The target was a DUF4276 family protein from Methanoregulaceae. Its site comprised neighbouring helical stretches and a short loop, offering both hydrophobic side chains and exposed backbone.

Target sequence: MSERRLFILVEGNDDERFFTSIIIPLLSPRYRAVRLIKYACMRSNRVCRFIRSIHRAGDELLLVTDIDKAPGVAAKKHIIMERFGVIQQGEIMVIIQEIESWYLAGLELEDAQRLGVRPLHSTDQVTKEIFNTSIPPQYTSRIAYMIEILSRFSISSACRKNRSFHHFMDRYYLDCGVTPDDAATEILVKREEGSGEGSGMNTPQDARNTEDGKDTSRGKSPLWDHL

Starting nanobody: QVQLQESGGGLVQAGGSLRLSCAASGSLLSRNPVTWYRQAPGKQREWVATMSPGGDKFYASSVEGRFTLSRDNAKNTVYLQMNSLKPEDTAVYYCNLWFDGVQYWGQGTQVTVSS

The two are predicted to dock like this:
């Protein structure tokens, strides 16, 4: 167990709920304490002071943000670094598209069918609007639906269905045993490019060979050993 | 109200096996993350294994391949099967449950592995 604390900065209540229920239990063995802070209503100078305080104490920081309107992950990280001056690129995690995509990614096929939710191969294109319009009619609140998803959340499903979730797990050496679906990734790329039709951009064999990469990066033990 | 009870500890020779159980009321163990920790005398608590609500399983590298998590939802019980035990596995083993943002702990069960 590290003698360091981890501070996770998230935007709002849906992020807080997700991280508290799924992520923090997985990360907490590695740290003296894990603290979650909502930053959406904080002024930028206060966030910067807090980040400086974390750095000065020798603690770790993770800031979680959505990709929003940015053209890519690197561009979003640059925007965050301009906004919060003292933050380092390695302290930023970008969700594609929004936290709702991580929620839905955790529904296995059978659970989605049981709940009356259309099963998806990928959630990389899921937005808050798509999530809200797909809430099954038996749920009278968005929060009740989100809590139901979390109570059966499958990490392996989420790793398959959402590339930013898979990247997050890789970053923390939390091997989820699967790779994102390349076909679903190809579909997402076409949507972002304005829906050019029918190119069938199958990934090269090299991209599918990350499954052959069952070897080093996915098969490595997580840093959990240091606890 | 949340109460966890570990059981199945004991004395075993190196190379032997034990199965630990963690029981709780209701369906809490099937809907929430459950973690095993261990603590040897004079040492810091060490993470052993975690089961997610969806049944995903994560192991410390010191136990991977030897220890196996399983769950019986009808009995509201999570198990830790420990095979090929080593003297280094000697510790008090604790069950930990994350529910509603709060951690709950059992009282622990002693595992002693003699050489």
């Amino acid at each position: 167990m590290s003698e360091r604390r981890l501070f996770i900065l998230v935007e709002g209540n849906d992020d807080e709920r997700f991280f508290t229920s799924i992520i923090i239990p997985l990360l907490s063995p590695r740290y003296r304490a894990v603290r979650l802070i909502k930053y959406a209503c904080m002024r930028s100078n206060r966030v910067c002071r807090f980040i400086r305080s974390i750095h000065r104490a020798g603690d770790e920081l993770l800031l979680v943000t959505d990709i929003d309107k940015a053209p890519g992950v690197a561009a979003k990280k640059h925007i965050i670094m301009e906004r919060f001056g003292v933050i380092q690129q390695g302290e930023i995690m970008v969700i594609i598209q929004e936290i709702e995509s991580w929620y839905l990614a955790g529904l296995e096929l059978e659970d989605a069918q049981r709940l009356g939710v259309r099963p998806l191969h990928s959630t990389d294109q899921v937005t808050k609007e798509i999530f809200n319009t797909s809430i099954p009619p038996q749920y009278t609140s968005r929060i009740a639906y989100m809590i139901e998803i979390l109570s059966r959340f499958s990490i392996s499903s989420a790793c398959r269905k959402n590339r930013s979730f898979h990247h997050f797990m890789d970053r923390y050496y939390l091997d989820c045993g699967v790779t994102p679906d390349d076909a679903a990734t190809e579909i997402l790329v076409k949507r972002e490019e304005g829906s050019g039709e029918g190119s069938g951009m199958n990934t090269p064999q090299d991209a599918r060979n990350t499954e052959d990469g069952k070897d080093t990066s996915r098969g490595k033990s997580p840093l959990w050993d240091h606890l | 109200q949340v109460q966890l009870q570990e059981s199945g500890g004991g004395l075993v020779q190196a190379g032997g096996s034990l199965r630990l159980s963690c029981a709780a009321s209701g369906s809490l163990l099937s809907r929430n993350p459950v973690t095993w920790y261990r603590q040897a005398p004079g040492k810091q608590r060490e993470w052993v294994a975690t089961m997610s609500p969806g049944g995903d399983k994560f192991y410390a590298s010191s136990v991977e391949g030897r220890f196996t998590l399983s769950r019986d939802n009808a009995k509201n019980t999570v198990y830790l099967q420990m095979n090929s035990l080593k003297p280094e596995d000697t510790a008090v083993y604790y069950c930990n449950l994350w529910f509603d943002g709060v951690q709950y702990w059992g009282q622990g069960t002693q595992v002693t592995v003699s050489s």

All structures and binding effects here were computed, not measured, and may be mistaken. Numbering runs sequentially along each chain rather than following an antibody scheme.

In the starting model, the binder's P33 and W98, with framework residues Y37 and W47, covered the target helix from I24 to P29. Binder R31 formed a salt bridge with target E148, while CDR2 followed target S151 to S156 and set its F58 against target L26, I155 and M169. Each trial was built on and compared with the best design so far, the incumbent.

Trial 1 made P53->N in CDR2, which was expected to help binding. Proline had rested against target S151. Asparagine instead touched target I22 and hydrogen-bonded to S21 and the L150 backbone, so its amide probably supplied the gain. This variant became the incumbent.

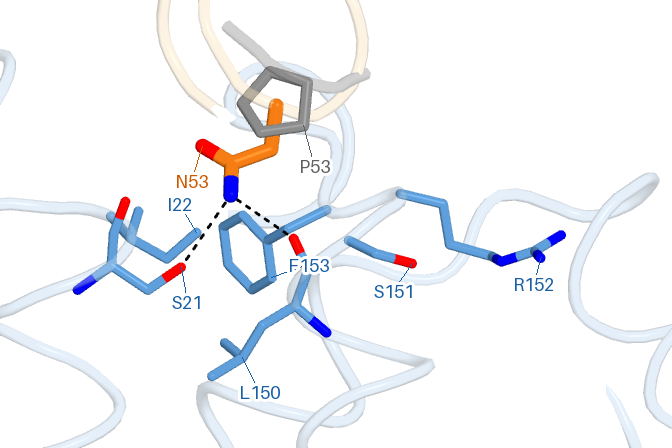
P53->N near target S21, I22 and L150, with the old side chain gray, the new one orange and target residues blue. Only one of the repeated predictions is pictured each time, with dashes for its possible hydrogen bonds; some don't hold up in repeat predictions, and the text doesn't count them.

Trial 2 combined N53->Y, G54->D, D56->L and W98->L, a set expected to hurt badly. The original CDR2 residues had all hydrogen-bonded to target backbone, and W98 had covered target I24, P25 and S28. The variant could not be placed reliably, and no single mutation could be blamed.

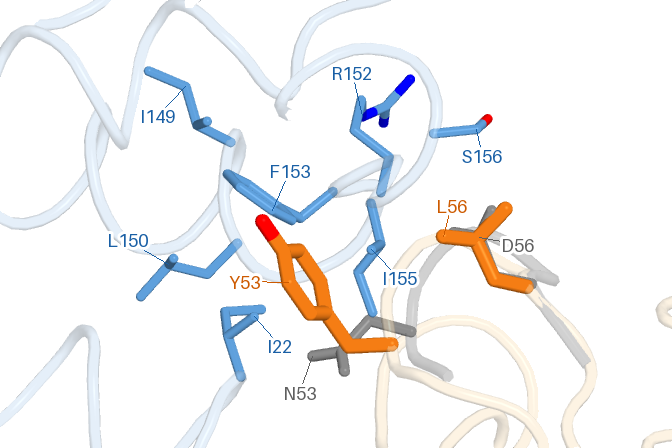
D56->L and N53->Y laid onto the earlier design's pose, near target I22, L150, I155 and S156.

In trial 3, D56->E was expected to hurt severely. The binder's aspartate had hydrogen-bonded to target S156 and to the backbone of I155 and S156. Glutamate kept those bonds, but the pose shifted, suggesting that its extra carbon could be accommodated only by moving the binder.

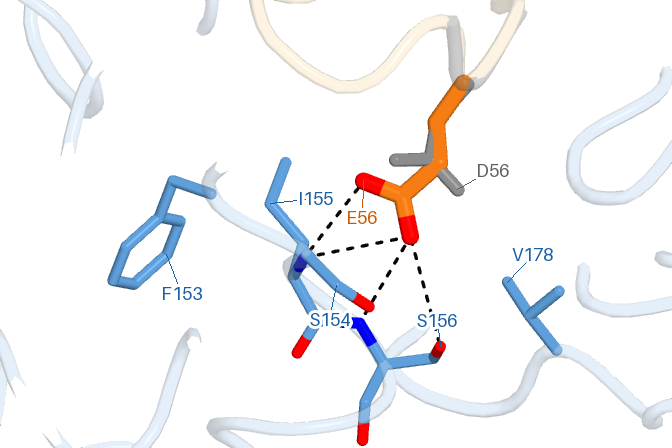
D56->E near target S154, I155 and S156, with the old binder laid onto the new pose.

Trial 4 tried D56->S, and this too was expected to hurt greatly. No dependable pose emerged. Serine is shorter and uncharged, and probably could not reproduce aspartate's bonds to target I155 and S156.

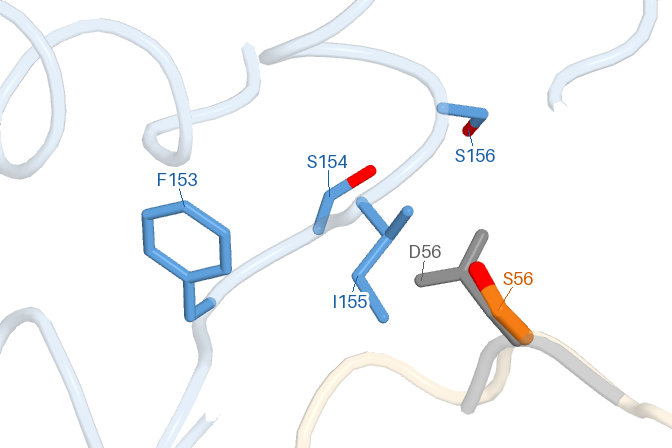
D56->S laid onto the earlier design's pose, beside target F153 to S156.

Trial 5 introduced P33->F in CDR1 and was expected to help. Where proline had met only target P25, phenylalanine reached I22, P25 and L26. Covering this hydrophobic patch apparently outweighed the loss of the hydrogen bond between binder N53 and target S21. F33 joined N53 in the incumbent.

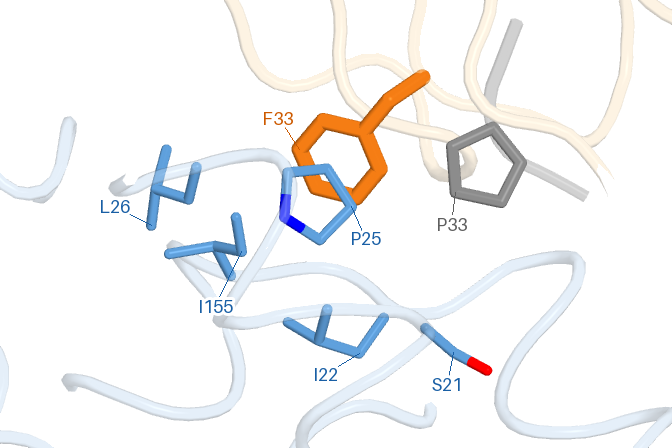
P33->F with target I22, P25 and L26.

With L29->V in CDR1, trial 6 was expected to make little difference. Neither side chain had a lasting contact with the target, and the incumbent stayed.

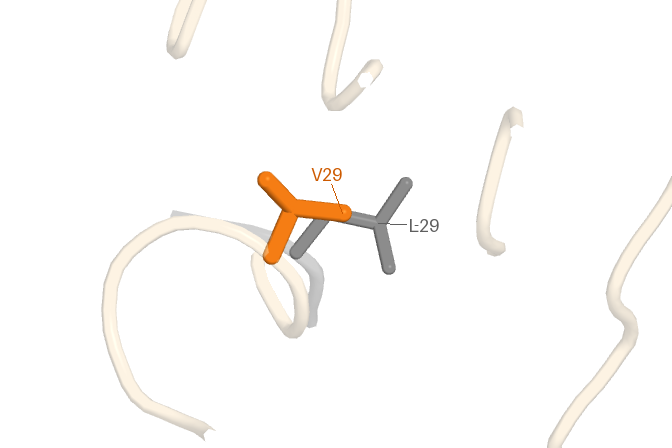
L29->V, with no target residue close enough to be drawn.

Trial 7, F33->W, was expected to hurt. Tryptophan retained the contacts with target I22, P25 and L26, reached I155 and hydrogen-bonded to the S21 backbone. However, the binder shifted, so the larger ring may have disturbed the fit elsewhere. Extra contacts did not guarantee a better design.

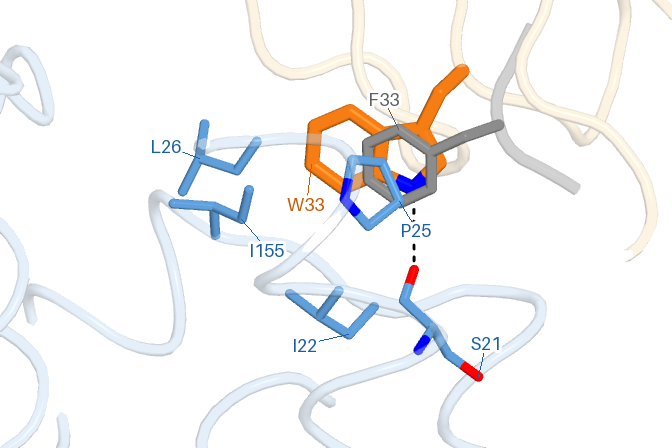
F33->W among target S21, I22, P25, L26 and I155.

The CDR3 mutation W98->A, in trial 8, was expected to hurt binding. Tryptophan had spanned target I24, P25 and S28, whereas alanine reached only P25, presumably leaving that helix less well covered.

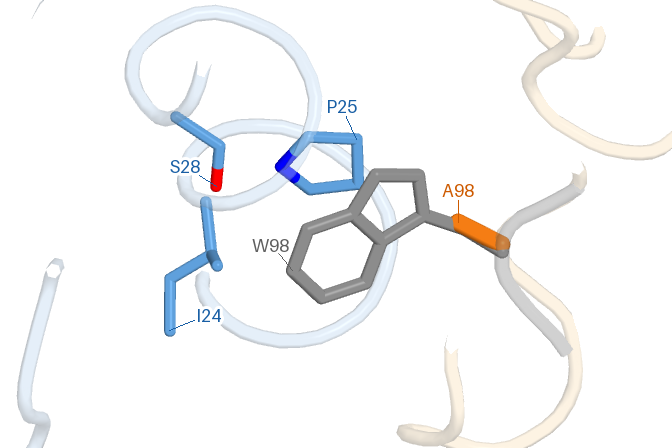
W98->A beside target I24, P25 and S28.

Trial 9 made D56->G, expected to hurt by a wide margin. Without a side chain, the position lost its hold on target S154, I155 and S156. The binder moved, and its F33, W47 and F58 picked up target I155, R30 and L174 respectively, which seemingly could not replace the hydrogen bonds.

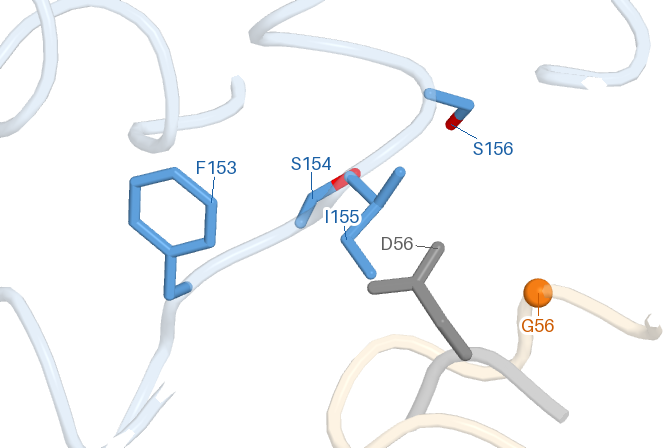
D56->G alongside target F153 to S156.

In trial 10, S52->A in CDR2 was expected to leave binding much the same. Serine had only grazed target F153 and I155, and alanine grazed I155, suggesting that the hydroxyl contributed little. The mutation was not kept.

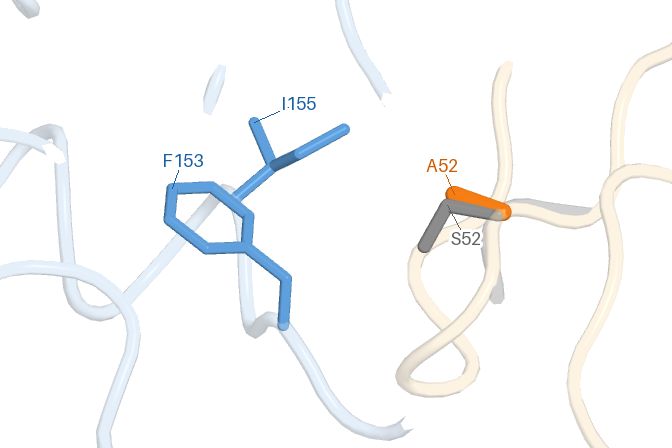
S52->A near target F153 and I155.

Trial 11 tested W98->V, which was expected to hurt substantially. Like alanine, valine kept target P25 but lost I24 and S28. The contacts did not explain why its penalty was larger.

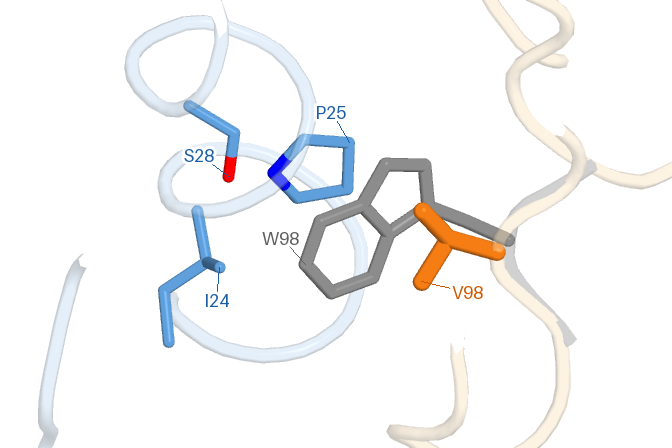
W98->V beside target I24, P25 and S28.

Trial 12 brought together S52->G, N53->P, W98->H and F99->K, and the combination was expected to help. In a shifted pose, the restored proline lay against target S151 and R152, giving up asparagine's bond to the L150 backbone. Histidine held target I24 and P25, though not S28, while binder G52 and K99 made no persistent contact. No mutation could be credited alone, although trial 1 suggested that proline's value might depend on its surroundings. All four entered the incumbent alongside F33.

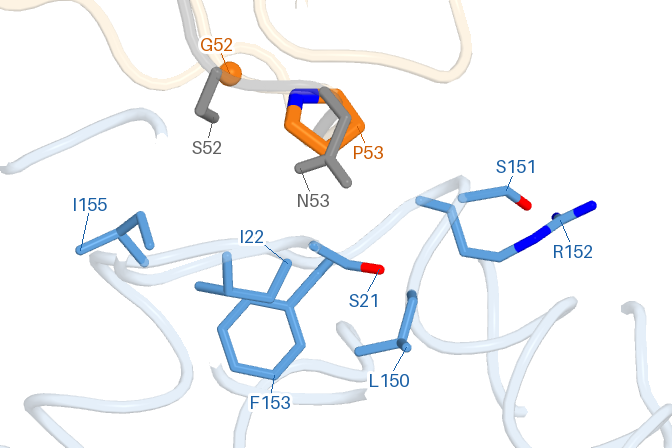
N53->P and S52->G near target L150, S151, R152, F153 and I155.

P53->L, in trial 13, was expected to hurt sharply. Leucine exchanged proline's seat on target S151 and R152 for glancing contacts with I22, L150, S151 and F153. Binder F33 gained target I155, but binder R31 lost its salt bridge to target E148, so part of the cost may have arisen away from the mutation.

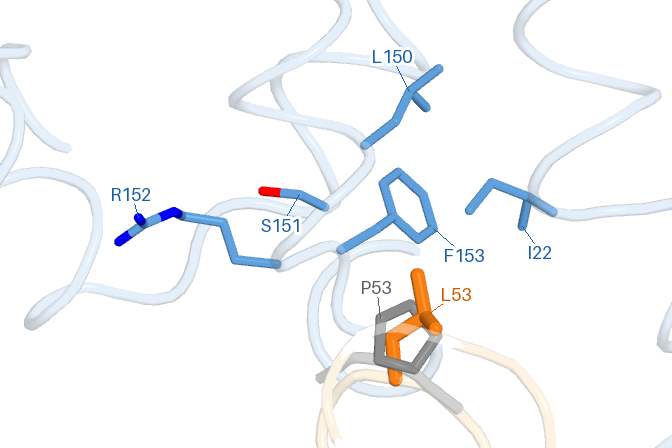
P53->L with target I22 and L150 to F153.

Trial 14 made P53->F, likewise expected to hurt a great deal. The ring settled against target I22, L150 and F153, and binder F33 and F58 gained target I155 and L174 respectively. Yet binder R31 lost both its salt bridge to target E148 and its packing against S151. Bulk at position 53 appeared to conflict with the arginine's placement.

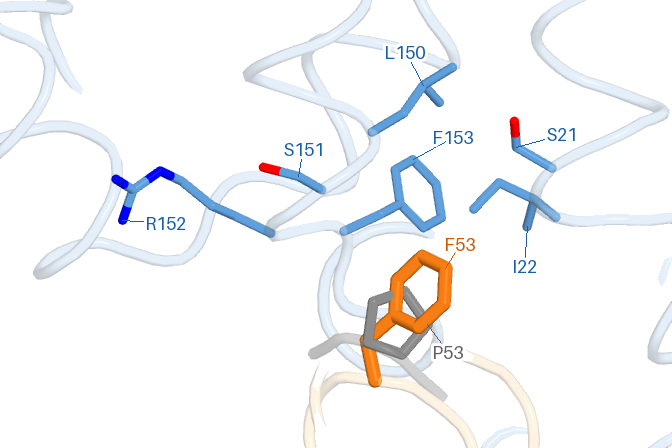
P53->F with target S21, I22 and L150 to F153.

Trial 15, D100->S in CDR3, was expected neither to help nor to hurt. Both residues merely brushed target T20, probably leaving little to gain or lose. The incumbent kept D100.

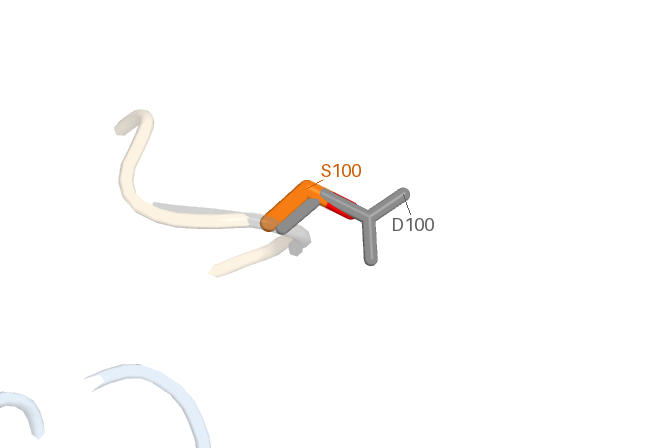
D100->S, with no target residue near enough to be drawn.

In trial 16, D56->N was expected to hurt heavily, and the model gave no trustworthy placement. Asparagine is close to aspartate in size, but it is neutral and replaces an accepting oxygen with a donating NH2 group. This suggested that the site around target I155 and S156 needed the carboxylate as well as a suitable length.

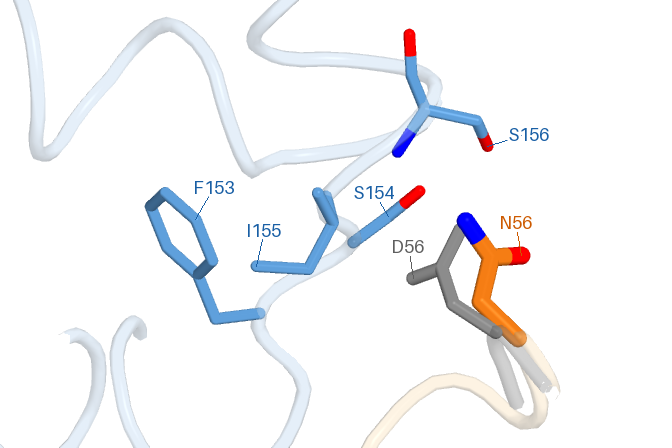
D56->N laid onto the earlier design's pose, beside target F153 to S156.

Trial 17 introduced G54->D in CDR2, a mutation expected to hurt severely. Glycine's backbone had hydrogen-bonded to that of target F153. Aspartate instead bonded to target S154 and brought its negative charge near target E108. The pose shifted, and despite some new contacts elsewhere, binder R31 lost its salt bridge. Charge repulsion and the lost bonds were all plausible causes.

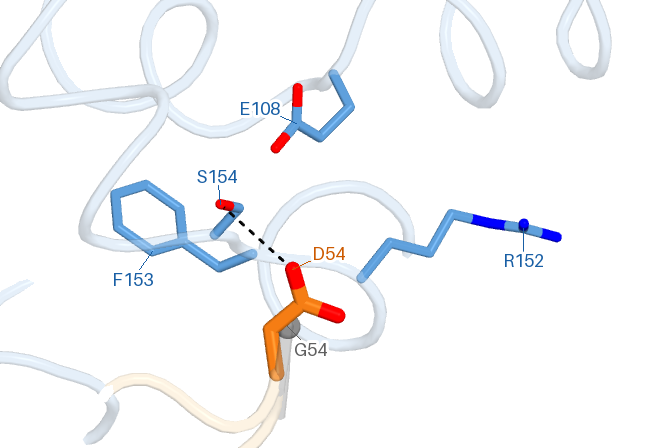
G54->D near target E108, R152, F153 and S154.

The best design was therefore the incumbent from trial 12, predicted to bind far better than the start. It carried P33->F, S52->G, W98->H and F99->K, with position 53 back at its original proline.

Final nanobody: QVQLQESGGGLVQAGGSLRLSCAASGSLLSRNFVTWYRQAPGKQREWVATMGPGGDKFYASSVEGRFTLSRDNAKNTVYLQMNSLKPEDTAVYYCNLHKDGVQYWGQGTQVTVSS

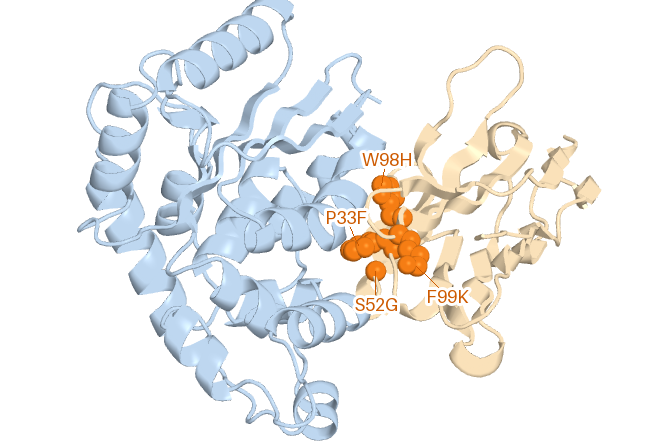
The whole final complex, with the target pale blue, the binder pale orange and side chains that differ from the start as orange spheres.

The predictions favored a binder that read the target's exposed backbone precisely. That meant glycine at binder position 54, paired with target F153, and aspartate at 56, bonded to target I155 and S156. Every replacement of that aspartate, even glutamate or asparagine, was expected to hurt greatly.

Against the target's I22 to L26 helix, the predictions favored rings: phenylalanine rather than proline or tryptophan at binder position 33, and a residue at 98 able to span target I24 and P25, as tryptophan and histidine did. Binder position 53 suited a compact residue, asparagine in the starting context or proline in the final one. The binder's R31 salt bridge to target E148, its F58 against target L26 and I155, and its W47 against target P29 completed the modelled interface, though none of these residues was mutated.

The changes to avoid in the binder, according to the predictions, were large hydrophobic residues at 53, aspartate at 54, substitutions at 56 and small aliphatic residues at 98. Single mutations at the peripheral positions 29, 52 and 100 offered little.